# A helical minibinder on the surface of YjhB

The starting design was an 85-residue helical minibinder set against YjhB, a NUDIX-family ADP-ribose pyrophosphatase from Bacillota.

Target sequence: MIKLNEKNHIFHIGERENHMIVRDCAGGIVFCGDRVLMILNDKHEWSFPKGVVRPGQKMTEIAVKRIKAEAGVDASIIAPCGKTKYEFFSVTRRKPVHNNVSWFVMKAEKDEVNASLSEGFVDARFFTIEEALETITYSQDKSLLMMAYQRYKEIV

Starting binder: SDNVTPSEAANIEEVVDNQLVRYIGDGSPGTRKIAELVLKAFDKKDEALMEALVELTKGDPKLALLMSNARKVFRHRMAEEAAAQ

Predicted starting complex, target first:
């Protein structure tokens, strides 16, 4: 999950100014039966829903809220799953942004989806695990999926 | 309402940044010019320019979506700056 910036300019991860932005995020790996929820952004990357957690907000509440907002899915948290991080250069702030993402294994009872175009998502689907592994763009997300699925099978 | 919570603004900010990068790099000349003007509006904190761009782009669904989100981010940042002073 690196290189979120301009195609013609590669911004180096870790370029530092005294005023870099760090954001905490929370997201969910959501299962319904033996299928997992993924969303497609307008860069045509399949990934898991997540959102920014601001001071005073609970990560678990934000994760649930963002699953609903981005994909239209009602999900509940089963277990924590791990953390990832990524960086991008914000052209509107002209600063690097560092995102620390806390992930949760989640369960949905229904597989109806409604991707939020206004949030920049153009599709949402429940995939079989095999389809998801073939479809995920980034290897870090494949590793996250397998860890989440193992925990899901142990609990559900 | 066009007002967004701080959390909503933070969530769409990355989308706006990514769209601007893409439109500057790969957009048609007209799309690229709009994206550059959006960046100028952010750089100069130019509310009049932001509002003019929203109006100018109403006829293009892709650009209208960009401008709706960009204006939300812009307004939120202007409100944050006012509150911090």
């Amino acid at each position: 999950m690196i290189k979120l910036n301009e195609k013609n300019h590669i911004f180096h991860i870790g370029e530092r100014e005294n005023h870099m932005i760090v954001r905490d995020c929370a997201g969910g790996i959501v299962f319904c039966g033996d299928r997992v929820l993924m969303i497609l952004n307008d860069k045509h990357e399949w990934s898991f829903p997540k959102g920014v957690v601001r001071p005073g907000q609970k990560m678990t509440e934000i994760a649930v809220k963002r699953i609903k907002a981005e994909a239209g899915v009602d999900a509940s948290i089963i277990a924590p799953c791990g953390k990832t991080k990524y960086e991008f250069f914000s052209v509107t702030r002209r600063k690097p942004v560092h995102n620390n993402v806390s992930w949760f294994v989640m369960k949905a009872e229904k597989d109806e989806v409604n991707a939020s175009l206004s949030e920049g998502f153009v599709d949402a689907r429940f995939f079989t695990i095999e389809e998801a592994l073939e479809t995920i763009t980034y290897s870090q997300d494949k590793s996250l999926l397998m860890m989440a699925y193992q925990r899901y099978k142990e609990i559900v | 309402s066009d007002n967004v919570t701080p959390s909503e603004a933070a969530n769409i900010e990355e989308v706006v940044d990514n769209q601007l990068v893409r439109y500057i790099g790969d957009g048609s000349p007209g799309t690229r010019k709009i994206a550059e003007l959006v960046l100028k509006a952010f750089d100069k904190k130019d509310e009049a320019l932001m509002e003019a761009l929203v109006e100018l782009t109403k006829g293009d669904p892709k650009l209208a979506l960009l401008m709706s989100n960009a204006r939300k981010v812009f307004r939120h940042r202007m409100a944050e700056e006012a509150a911090a002073q």

Every structure and outcome described here was computed, and none was measured at the bench.

Binder helix 1 supplied most of the interface. Its N11 hydrogen-bonded to the backbone of target V52, and its E13 paired with target R93. Binder E14 met target R23, Y86 and F88, while binder D17 hydrogen-bonded into target S90, V91 and T92. Helix 2 leaned on the target's V91–R94 loop, and helix 4 reached both that loop and the region around target S118.

## The rim of the interface

Round 1 made S7E, which was predicted to outperform the starting design as a binder. The serine had only grazed the target. Glutamate reached a target helix, lying against I62 and forming a salt bridge with K65, so an acid placed near that lysine probably explained the gain. The edit entered the running best.

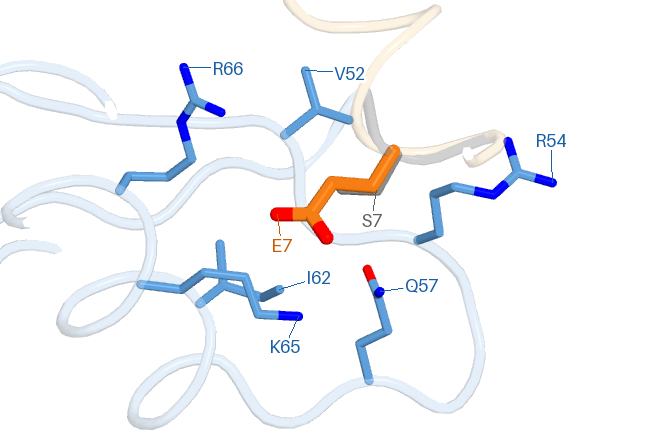
S7E near target Q57, I62 and K65, with the old side chain gray, the new one orange and target residues blue. Each close-up shows one of several predicted models, with close polar atoms joined by dashes; the discussion ignores those that don't recur across predictions.

In round 2, V15L+D43E rendered the binder more potent in the prediction. Leucine covered target E119 and G120 as valine had, perhaps filling the space better. Binder E43 gave up the aspartate's salt bridge to target R94, and some packing on target D42 and K43 disappeared. The contacts did not readily explain the gain, and both edits were carried forward.

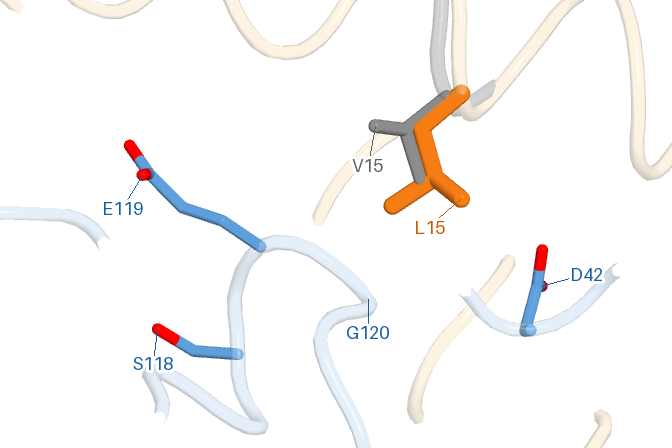
V15L beside target D42, S118, E119 and G120.

Round 3 tried R77Q, which was about neutral for predicted binding. Glutamine kept a hydrogen bond to target T92 but lost the one to its backbone. It also removed a positive charge beside target R93, which now paired with binder E80. These effects may have cancelled, and the running best stayed as it was.

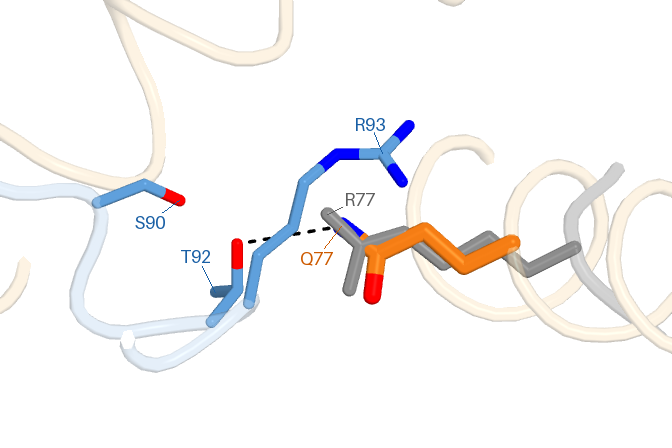
R77Q beside target S90, T92 and R93.

## Helix 1 and its surroundings

In round 4, A10D+L15A+G30D made for a much worse predicted binder and was dropped. Binder D10 gained a salt bridge to target R54, but A15 scarcely reached target E119 and G120, and position 30 stayed off the interface. Lost leucine packing or a charge pressed against hydrophobic target V52 could have been responsible.

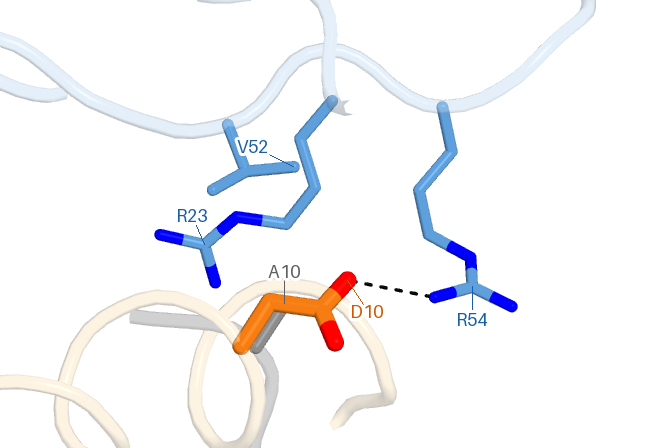
A10D among target R23, V52 and R54.

The computed outcome for round 5, R22N+L39F+N69S, was a large loss against the running best. Binder R22 had paired with target D42, L39 had rested on target V91 and T92, and N69 had bonded to the backbone of target S118. The variant could not be placed reliably, so its contacts were unknown. It was set aside.

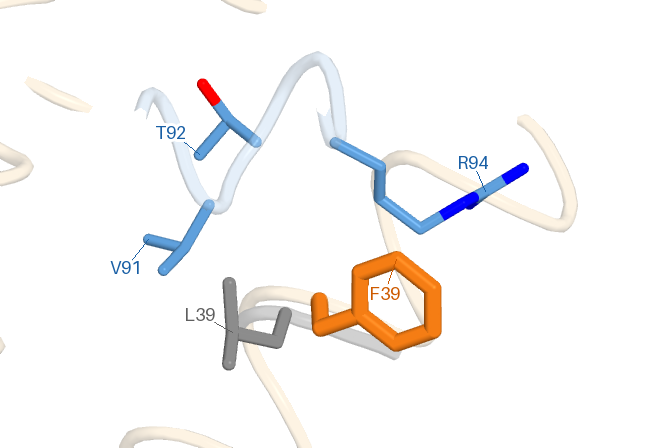
L39F near target V91, T92 and R94, with the variant laid onto the earlier design's pose.

Round 6 brought E7H+N11I+D17Y, and the running best remained by far the better predicted binder. Again no trustworthy pose emerged. The edits removed the acid facing target K65, the amide bonding to target V52 and the carboxylate holding target S90 through T92. Any of these losses might have unseated the binder.

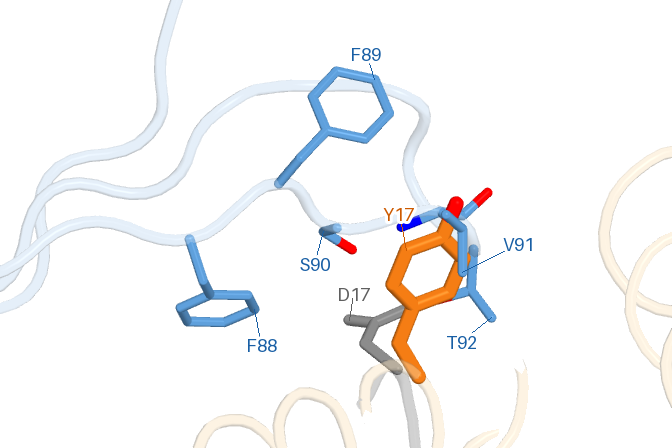
D17Y near target F88 through T92, with the variant overlaid on the earlier design's pose.

E81A, in round 7, left predicted potency about the same and was not kept. Neither side chain at this helix 4 position made lasting contact with the target, which probably explained the indifference.

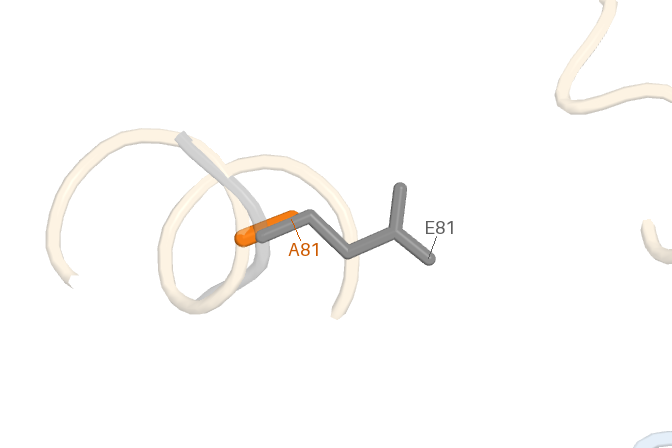
E81A, with no target residue close enough to draw.

For modelled binding, round 8's N11A+E14I was strongly detrimental, and it was discarded. Alanine lost the hydrogen bond to the target V52 backbone and touched target E119 instead. Isoleucine lost the salt bridge to target R23 and the hydrogen bond to target Y86, merely brushing F88. These sites appeared to need polar partners, though the two edits' shares could not be separated.

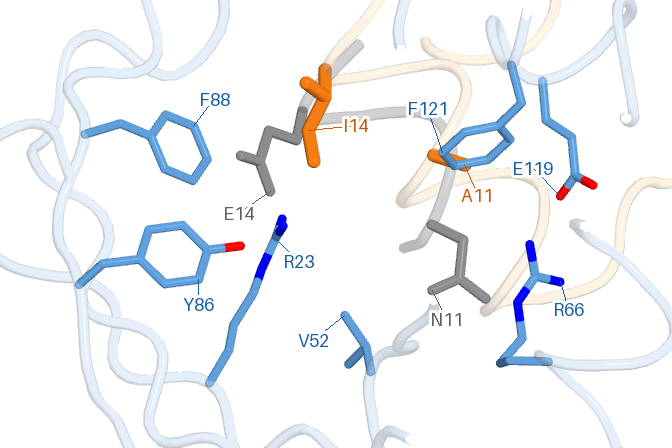
N11A+E14I among target R23, V52, Y86, F88 and E119.

In round 9, L15F+L39F made for a far worse binder in the prediction and was dropped. Binder F15 kept target G120 but exchanged E119 for D42, while binder F39 kept target V91 but exchanged T92 for R94. One or both rings may have been too bulky for sites that accommodated leucine.

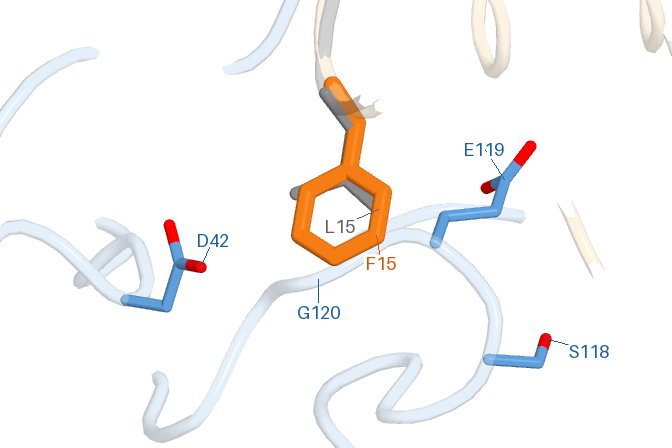
L15F beside target D42, E119 and G120.

The predicted outcome of round 10, I12R+L65M, was a wash, and neither edit was kept. Where isoleucine had hardly reached target E119, arginine formed a salt bridge with it and lay against S118. Binder position 65 shifted from target S118 to L117. An exposed salt bridge often barely repays the cost of displacing water, which may have applied here.

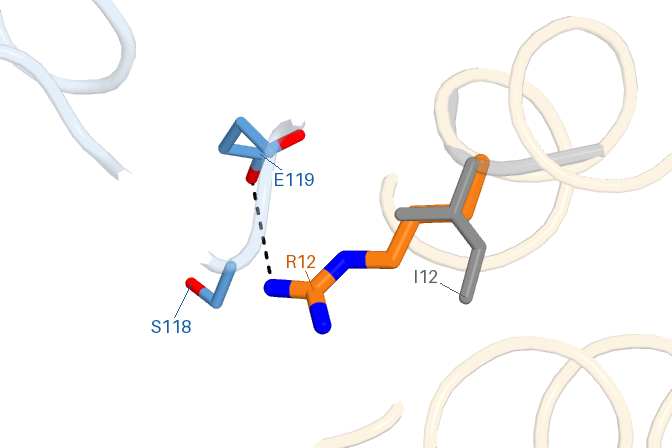
I12R beside target S118 and E119.

## The acidic middle of helix 1

Round 11 introduced E14K+L20M+E43R, which was predicted to fall far short of the running best and was rejected. Lysine lost the glutamate's contacts with target R23, Y86 and F88 and sat near positive target K50. Binder R43 likewise faced a like charge, target R94, while M20 still touched target V91. Binder N11 also lost its bond to target V52. Charge reversal against this basic surface was a plausible cause.

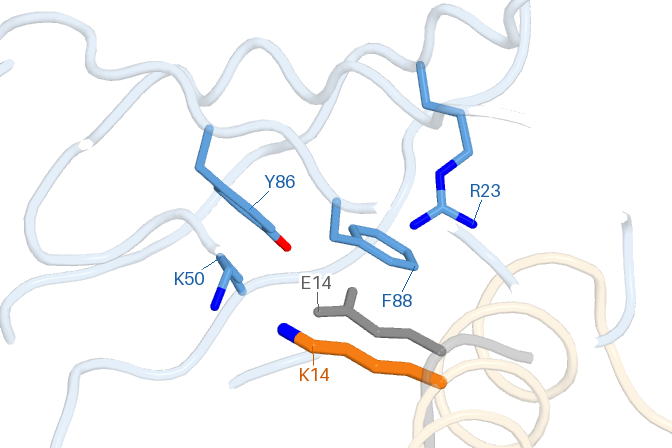
E14K among target R23, K50, Y86 and F88.

In round 12, E14H+N18D+E80I rendered the binder much less potent by prediction and was not adopted. Histidine retained target F88 but lost R23 and Y86. Binder D18 paired with target K43 at the price of approaching acidic target D42, and position 80 lost only a faint touch on target R54. Every variant replacing binder E14 had fared badly, although always in company with other edits.

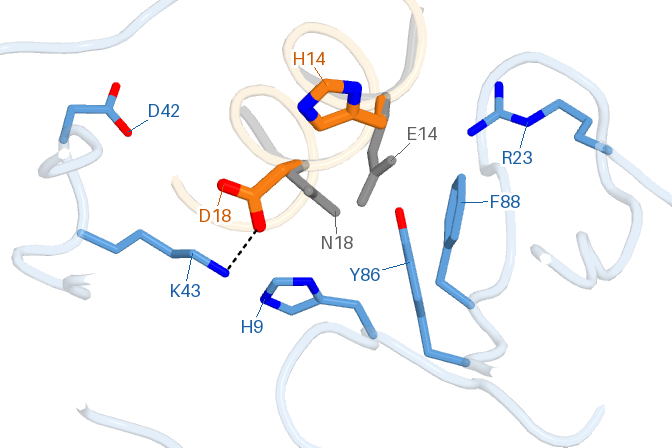
E14H+N18D among target R23, D42, K43, Y86 and F88.

Round 13's E13D+L39M was highly detrimental to predicted binding and was dropped. Aspartate preserved the salt bridge to target R93 but no longer lay against that residue. Methionine kept target V91 and lost T92, and helix 4 shed some packing too. Conserving charge and hydrophobicity was apparently not enough.

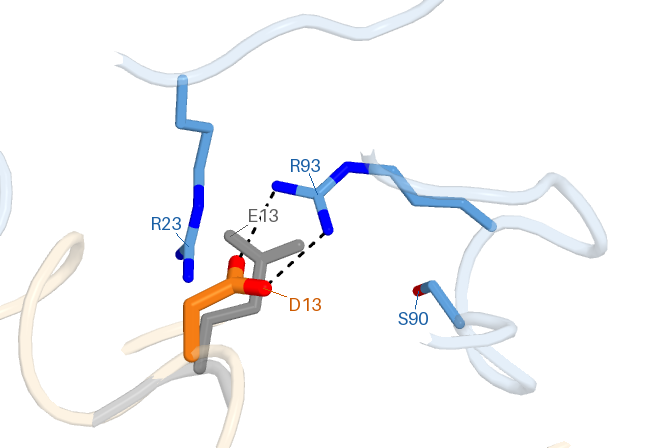
E13D near target R23, S90 and R93.

In round 14, D17E+E43D+R77K made for a much poorer predicted binder and was discarded. Binder E17 retained the hydrogen bonds but lost its packing against target V91. Binder D43 restored the salt bridge to target R94, while K77 lost the bond to the target T92 backbone. Binder E13 also stopped resting on target R93. The longer acid at position 17 may have disturbed the loop's fit, but it was not tested alone.

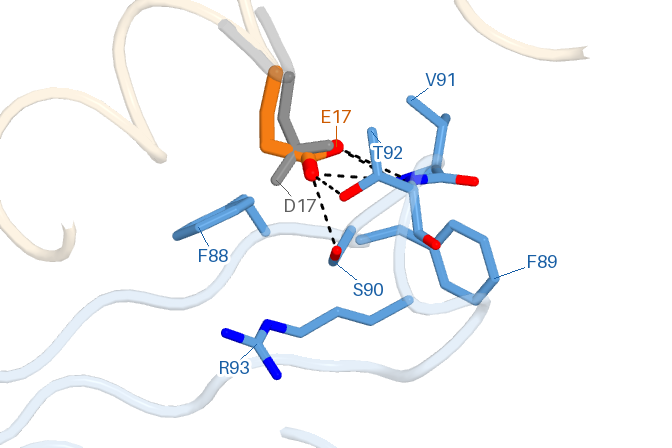
D17E against target F88 through R93.

## The early turns of helix 1 and the target's R93 loop

The computed outcome for round 15, E7D+F42I+R77Q, was a gain, and all three edits joined the running best. Binder D7 kept its links to target Q57 and K65 and now nestled against Q57. Nearby, binder E8 paired with target K65 and binder N11 touched target G51, although binder A10 lost its backbone bond to target R23. Binder I42 still met target T92, and Q77 behaved as in round 3. Since R77Q alone had been neutral, the benefit probably involved the other edits or the combination.

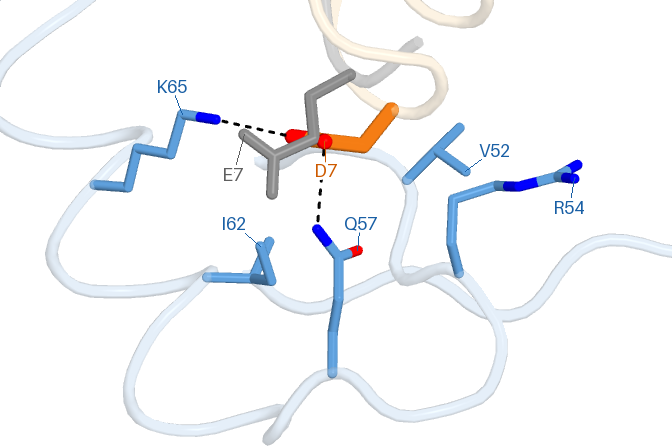
E7D near target R54, Q57, I62 and K65.

Round 16 made E13D alone, and the running best remained much the stronger predicted binder. Salt bridges to target R23 and R93 survived, but packing against R93 vanished, as in round 13, and binder E8 let go of target K65. Glutamate's extra methylene seemed to supply reach and contact that charge alone could not.

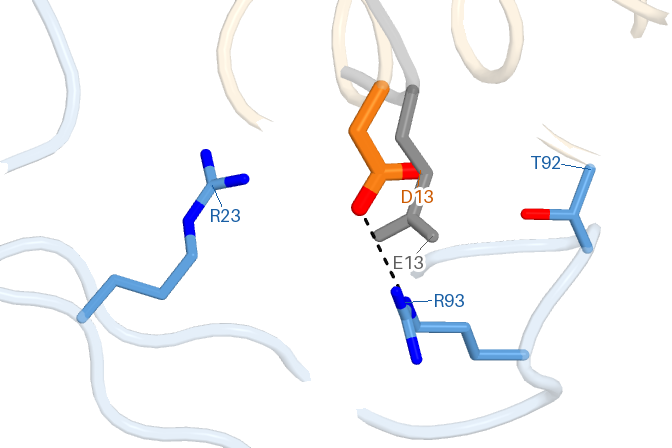
E13D near target R23, T92 and R93.

In round 17, N11V rendered the binder far less potent in the prediction and was not kept. Asparagine had fitted against target G51, V52 and R66, bonding to the V52 backbone. Valine, whose side chain cannot hydrogen-bond, met target E119 and F121 instead, and binder D7 moved from target Q57 toward R66. The amide probably held this end of the helix in register, consistent with the losses in variants carrying isoleucine or alanine there.

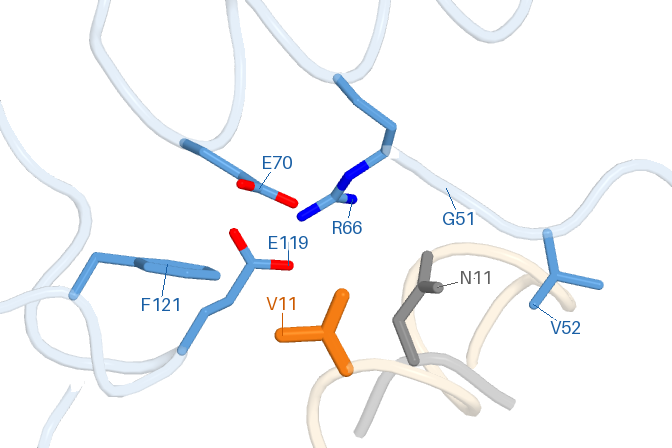
N11V among target G51, V52, R66, E119 and F121.

## The whole interface

The overall best was the round 15 design. It differed from the start by S7D+V15L+F42I+D43E+R77Q, had a confidently modelled interface and was predicted to bind far better.

Final binder: SDNVTPDEAANIEELVDNQLVRYIGDGSPGTRKIAELVLKAIEKKDEALMEALVELTKGDPKLALLMSNARKVFRHQMAEEAAAQ

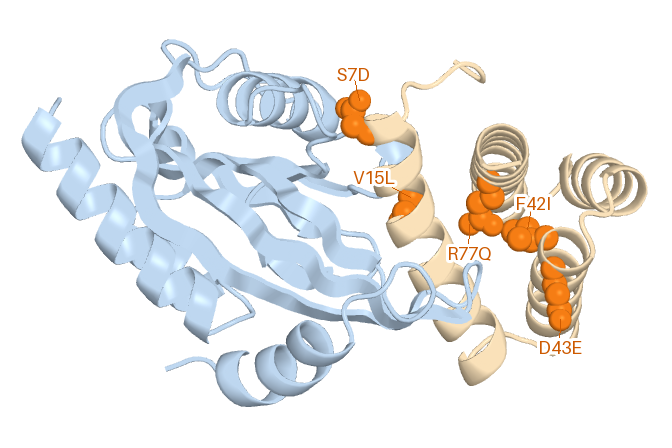
The final complex, with the target pale blue, the binder pale orange and side chains that differ from the start as orange spheres.

The predictions favored a precisely fitted polar face on binder helix 1. Single edits gave the clearest support to asparagine at 11 for the target V52 backbone, full-length glutamate at 13 for target R93, and an acid at 7 for target K65. Combined edits suggested keeping glutamate at 14, which ended up hydrogen-bonded to target Y86 and N99, and aspartate at 17 for target S90 through T92. They also pointed to medium-sized aliphatic side chains, with leucine at binder positions 15 and 39.

The predictions argued against hydrophobic replacements for the polar anchors and against shortening binder E13. More tentatively, they disfavored lengthening binder D17, placing positive charges at 14 or 43, and putting aromatic rings at 15 or 39. An added salt bridge did not reliably help, and the favored side chains matched this surface in length and shape as well as charge.